Editing a nanobody against an actinomycete oxidase-domain protein

An aspartate on a helix stands out at this site, where the starting nanobody meets it with a leucine, a tyrosine and an arginine. It belongs to the target, a pyridoxamine 5'-phosphate oxidase N-terminal domain-containing protein from Actinomycetes. Every structure and change in binding described here is predicted, and none is measured.

Target sequence: MELTGMDSGSHGVAIRMNSPRDDLDPDLLRIVADHQESILITLRRDGRPQSSNVIHLWEPETASALISVTAPRAKSRNVERDPRVSLHVLGDGFFSAYAVAEGTGTLSPVAAAPDDPTVDLLVDWYRAFRNEDHPDWDDYRAAMVREQRRLLRVRVERVYGMTRLPR

Starting nanobody: QVQLVETGGGLVQPGGSLRLSCTASGFTSILKYDTWYRQAPGKQRELVAVIRLSDGKTNYTDSVRGRFTISRDNTKNMVYLQMNSLKPEDTAVYYCNVFLTESWGQGTQVTVSS

Predicted structure:
């Protein structure tokens, strides 16, 4: 049995403000990178966490997650007020592996027209996520406007979790 | 961290032109856009123009389409915003940004007034 998530020194994990990305635990980042389904956690004005299921696209060069979200939903409004967010990513096996990526969120404008710059970003996001073209881009673009979609980028600053739990 | 320095702002009469410049910091792996934003007094920062690095495709918000042109010099890593037919409504601090980051420069002030 291999116990990971044990912190051999708290100083490197707990105090990495403004740390380079190479300070993030690579085994935990691999969980984020290997999965596309996650739970986005944002903060309401009163401090209560608000969570929702999302699809994330991992961008390893910048240690960031890219997420298509709907506005004016609570998660989008919460990030506008307080950009601190977390992504909870389950690994293989609910009790054996997970990673929580903490970071700062940046929001694109809300899609307002099928040909606006936000919808262009969402097209590129879809193509990268699916690694293929959408069968009907006109329909996709219209849906992005109808759903009031925008792109959320989460720059990961800290990651914690477990790569394996004791038996 | 990205270092962004915007230049080229100033005072201009309505109908005039200005060209803004910014040092772009390079590529990201997935969404490779250089952007210009602006923020008018008392308003939220808004996207103005984007250019996709992979093929040079540009896009604009409706309020500036046809009047502003974003361009990029790949050899110098410079991004430009050519602003023509300026209106008082274009008065704002203009910012460049490289890919939806939390880091912003000081911006460059554009004032359109008679």

Residues are numbered sequentially along each chain, not by an antibody scheme, and that aspartate is target D124. All edits are in the binder, and each design is built on and compared with the baseline, the best design so far.

1. Q: What does N59->G in CDR2 do? A: Predicted binding is much weaker, and the edit is dropped. Binder N59 rests against target P117 and hydrogen bonds to D120 and the backbone of D115. The glycine design cannot be placed reliably on the target. Removing the side chain probably leaves the proline uncovered and may loosen the binder's backbone.

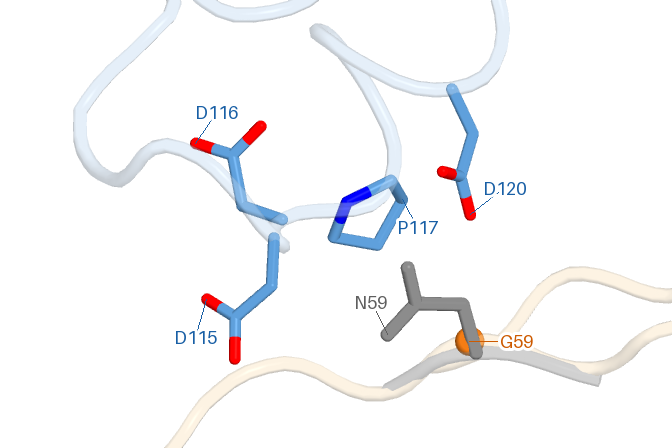
N59->G laid onto the baseline pose, with the old side chain gray, the new residue orange and target D115, D116, P117 and D120 blue. The close-ups each come from a single predicted structure, whose polar contacts are dashed; the description keeps to bonds found in a majority of the models.

2. Q: How does I30->N in CDR1 fare together with L100->E in CDR3? A: Predicted binding is greatly reduced, so neither is kept. Binder I30 lies against target L57, E59 and L66, while binder L100 sits among target T106, S108, L151 and R153. No dependable pose emerges for this design. Both edits put polar groups beside target leucines, a plausible cost, but their effects cannot be separated.

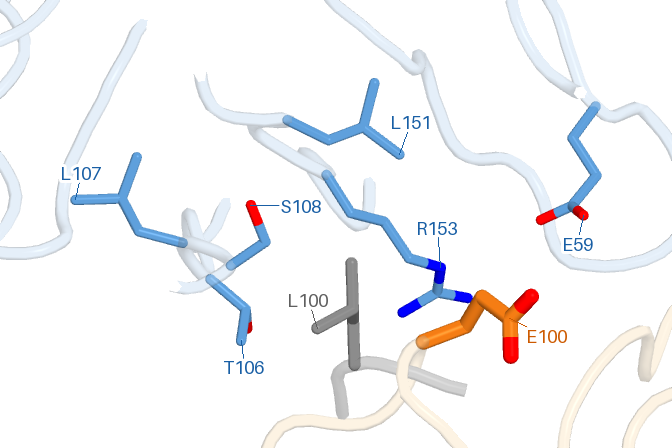
L100->E laid onto the baseline pose, near target T106, S108, L151 and R153.

3. Q: What if I30->N is paired with L100->Q? A: Predicted binding is again far weaker, and the starting design remains the baseline. The new contacts are too uncertain to read. Glutamine resembles glutamate without the charge, so charge alone seems unlikely to explain the previous result. Lost hydrophobic contact at either position, or both, would fit the two designs.

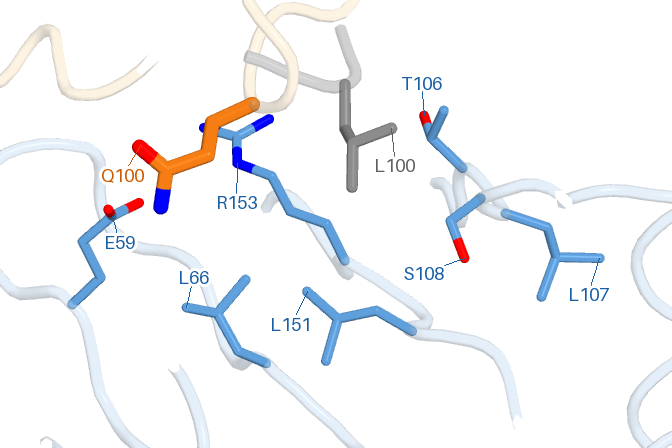
L100->Q laid onto the baseline pose, near target T106, S108, L151 and R153.

4. Q: What comes of L100->I with E102->I in CDR3? A: Predicted binding is essentially unchanged, and the baseline stays. Binder I100 keeps the leucine's partners, adds target L121 and hydrogen bonds through its backbone to R153. Binder position 102 trades target T104 for T62 and R153, with a backbone hydrogen bond to R155. Nearby, binder F99 moves from target R153 to P117. Position 100 appears to accept another branched hydrophobic residue, though the added contacts bring no net gain.

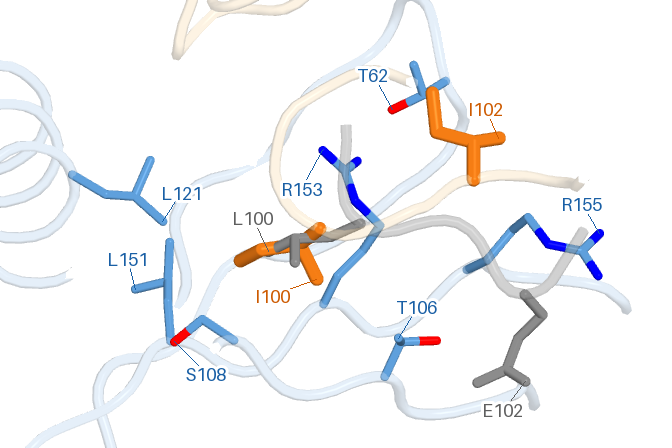
L100->I and E102->I with target T62, T106, S108, L121, L151, R153 and R155.

5. Q: What happens with Y33->F in CDR1? A: Predicted binding is sharply reduced, and tyrosine stays. Binder Y33 lies against target L121 and D124 and hydrogen bonds to that aspartate. Phenylalanine keeps the ring but lacks the hydroxyl, and the design has no trustworthy pose. Since nothing else changes, the hydroxyl's bond to D124 is probably an important anchor.

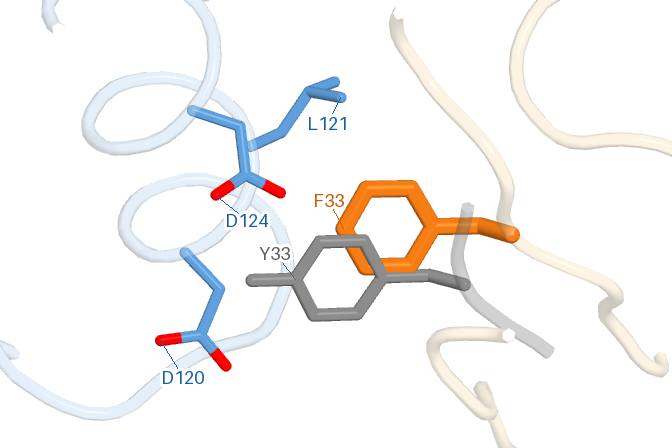
Y33->F beside target D120, L121 and D124.

6. Q: What is the effect of S29->G in CDR1 with F99->L in CDR3? A: Predicted binding is improved, and both edits enter the baseline. Binder S29 only grazes target E59, and glycine lightly brushes E59, E61 and T62. Binder F99 lies against target L66 and R153, whereas leucine meets L121, and neighbouring binder L100 gains a backbone hydrogen bond to target R153. Smaller residues may let the loops settle more comfortably, but neither edit can be credited alone.

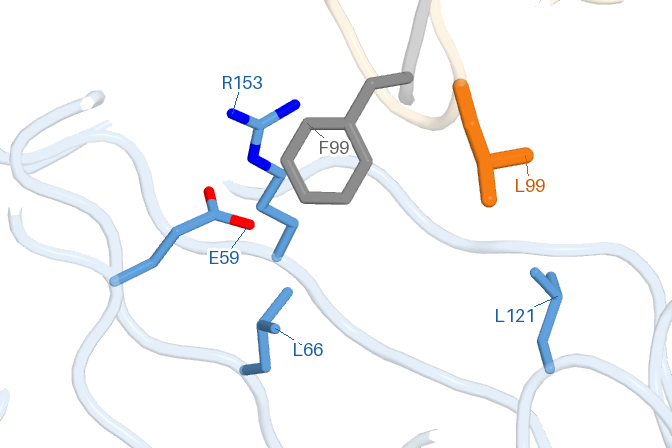
F99->L with target E59, L66, L121 and R153.

7. Q: How does E102->Q in CDR3 compare? A: Predicted binding is about unchanged, so glutamate is retained. In the current baseline, binder E102 forms a salt bridge with target R155 but also sits near the negative E157. Glutamine instead contacts target T104 and hydrogen bonds to T106. The new bond and the relief of repulsion may offset the lost salt bridge.

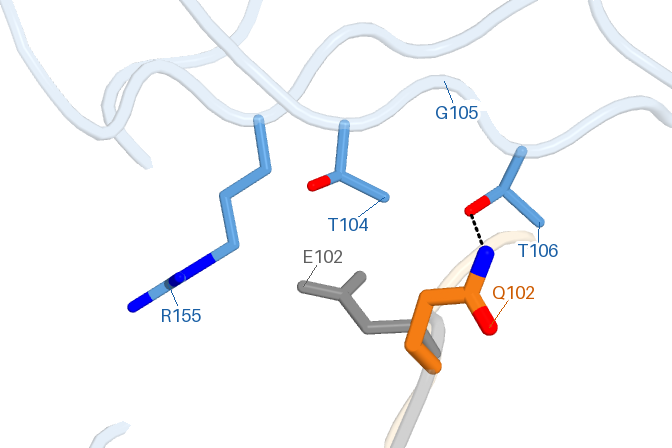
E102->Q with target T104, G105, T106 and R155.

8. Q: And N59->M in CDR2 combined with E102->Q? A: This design has much weaker predicted binding and is set aside. It cannot be positioned with confidence. Because E102->Q alone makes little difference, suspicion falls on the methionine. It cannot reproduce the asparagine's hydrogen bonds to target D115 and D120, and its flexible chain may cover P117 too poorly to compensate.

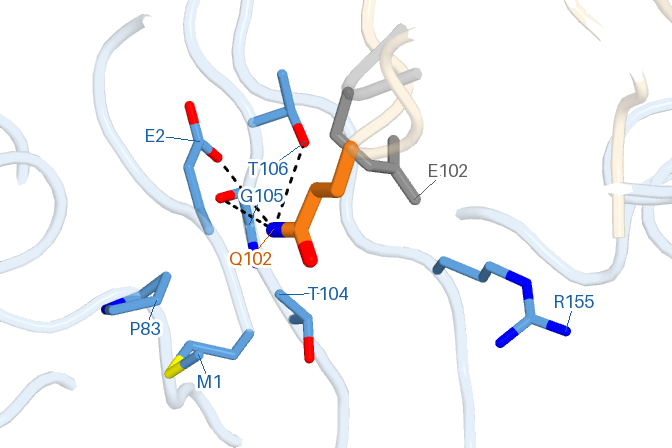
E102->Q with nearby target residues, including T104, T106 and R155.

9. Q: What follows from G29->H in CDR1 with L99->M in CDR3? A: Predicted binding is greatly reduced, and neither edit is carried forward. Like glycine, histidine only skims target E59 and E61, and methionine keeps the leucine's contact with target L121. The binder shifts, bringing its T28, Y33 and L100 against target E61, D124 and L121, respectively. These contacts do not explain the loss.

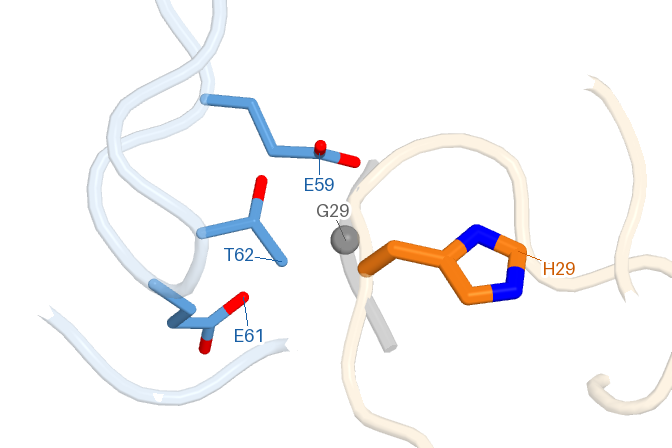
G29->H near target E59, E61 and T62.

10. Q: What do L31->V in CDR1 and L100->F in CDR3 do together? A: Predicted binding is far weaker, leaving the baseline as it is. Binder L31 touches target L66 and D124, and binder L100 fits among target T106, L107, S108, L151 and R153. The edited design yields no reliable pose. Valine may be too short or phenylalanine too bulky, and the pair cannot tell us which matters.

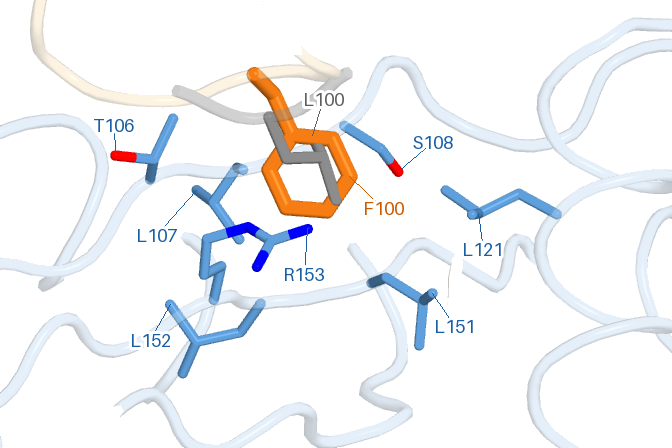
L100->F among target T106, L107, S108, L121, L151 and R153.

11. Q: What about T28->F in CDR1 with R52->F in CDR2? A: Predicted binding is severely reduced, and both are discarded. Binder T28 has only a glancing contact with target T62, whereas binder R52 forms a salt bridge with target D124, despite the positive R127 nearby. Where the new rings would sit is uncertain. Losing the salt bridge is a plausible cause, though bulk at position 28 could contribute.

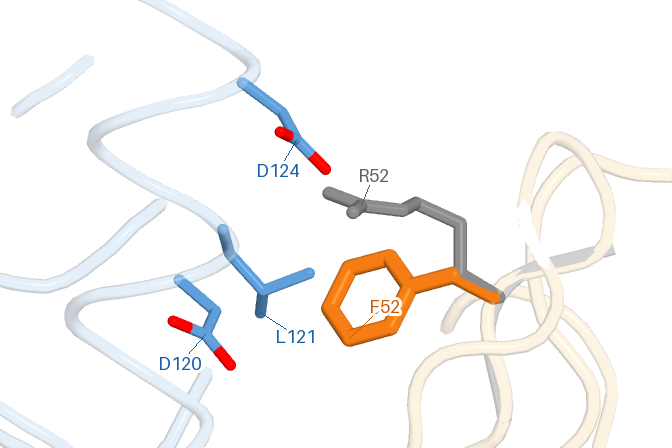
R52->F laid onto the baseline pose, beside target D120, L121 and D124.

12. Q: How does N59->W in CDR2 turn out? A: Predicted binding is stronger, and this design becomes the baseline. Tryptophan gives up the asparagine's hydrogen bonds to target D115 and D120 but stays against P117. Aromatic rings often stack well on proline, which may supply what glycine and methionine cannot. Elsewhere, binder F27 reaches target R153, and binder T28 and Y33 hydrogen bond to the target backbone at E61 and D120, respectively. Binder I30 loses target L57, and the binder's framework L47 leaves target P109 and P117.

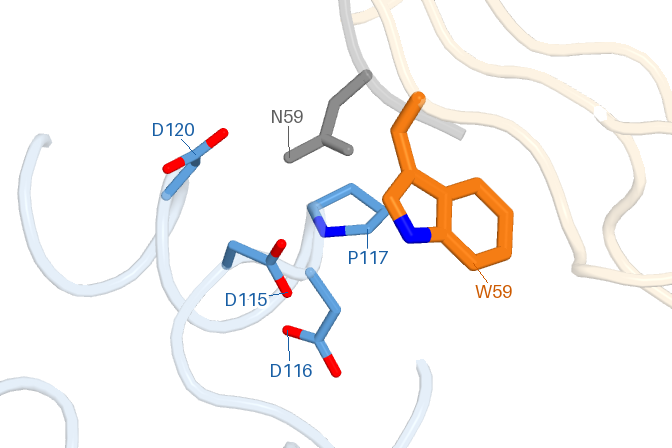
N59->W with target D115, D116, P117 and D120.

13. Q: What does G29->K in CDR1 bring? A: Predicted binding is much reduced, so glycine stays. Although glycine sits near the acidic target E59 and E61, lysine merely brushes E59 and forms no salt bridge. Binder T28 loses its hydrogen bond to target E61, and binder F27 and L99 lose their contacts with target R153, while L99 gains target L121. A long side chain here probably disturbs the loop, and nearby opposite charges do not guarantee a pairing.

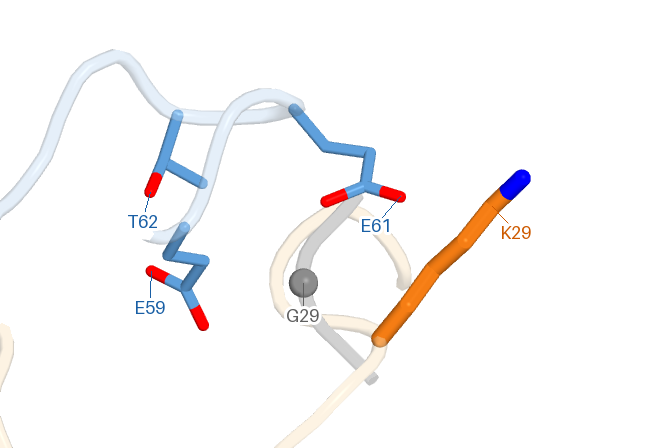
G29->K near target E59, E61 and T62.

14. Q: What results from L31->F in CDR1 with T101->N in CDR3? A: Predicted binding is improved, and both edits are kept. Binder L31 contacts target L121 and D124, and phenylalanine holds these while reaching L57, L66, W125 and A128, a largely hydrophobic patch spanning strand and helix. Binder position 101 hardly meets target T106 and R153 before or after. Binder I30, L99 and E102 gain target L66, P109 and T106, respectively, while L99 loses its backbone bond to target R153. Fuller packing by the ring is a likely explanation, although no design isolates it.

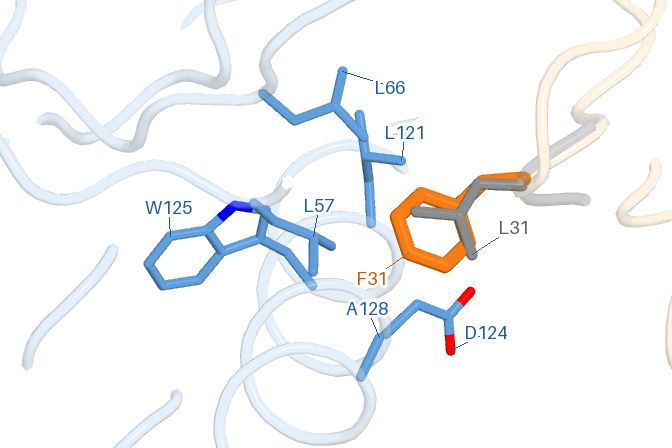
L31->F among target L57, L66, L121, D124, W125 and A128.

15. Q: What is the outcome of L99->H in CDR3? A: Predicted binding is far weaker, and leucine is retained. Binder L99 rests on target P109, whereas histidine makes only faint contact with P109, P117 and L121. The pose moves, and binder E102 comes away from target T106. A polar ring seems poorly suited to this nonpolar surface.

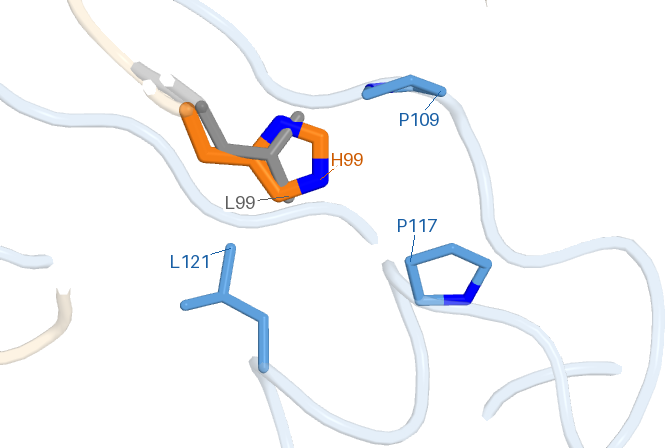
L99->H near target P109, P117 and L121.

The best overall is design 14, which carries S29->G, L31->F, N59->W, F99->L and T101->N. Its predicted binding is far stronger than the starting design's, and its interface is modelled with confidence.

Final nanobody: QVQLVETGGGLVQPGGSLRLSCTASGFTGIFKYDTWYRQAPGKQRELVAVIRLSDGKTWYTDSVRGRFTISRDNTKNMVYLQMNSLKPEDTAVYYCNVLLNESWGQGTQVTVSS

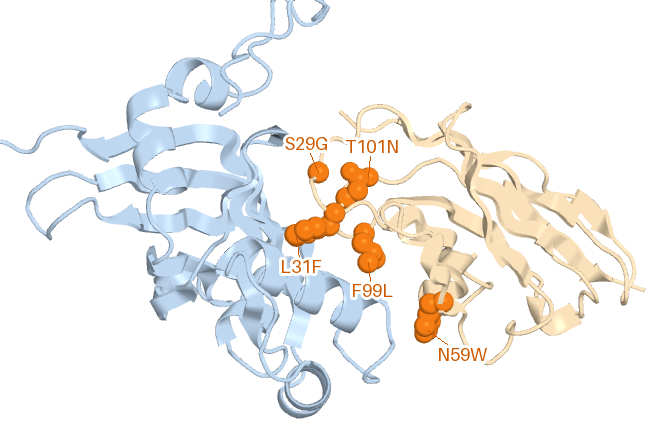
The whole final complex, with the target pale blue, the binder pale orange and the side chains that differ from the start as orange spheres.

For this target, the predictions favor hydrophobic packing joined to polar anchors on the helix. They favor phenylalanine at binder position 31, between target L66 and W125, and tryptophan at binder position 59, against target P117. Branched hydrophobic residues suit binder positions 30, 99 and 100, with the backbone of 100 bonding to target R153. Binder Y33 and R52 supply a hydroxyl and a positive charge for target D124, while binder K57, never edited, pairs with target D120. Glycine suits binder position 29, and position 102 tolerates some change.

The predictions argue against removing the hydroxyl of binder Y33, or placing glycine at 59, lysine at 29 or histidine at 99. With less certainty, because the edits come in pairs, they also disfavor methionine at 59, polar replacements at 30 and 100, valine at 31 alongside phenylalanine at 100, and loss of the arginine at 52.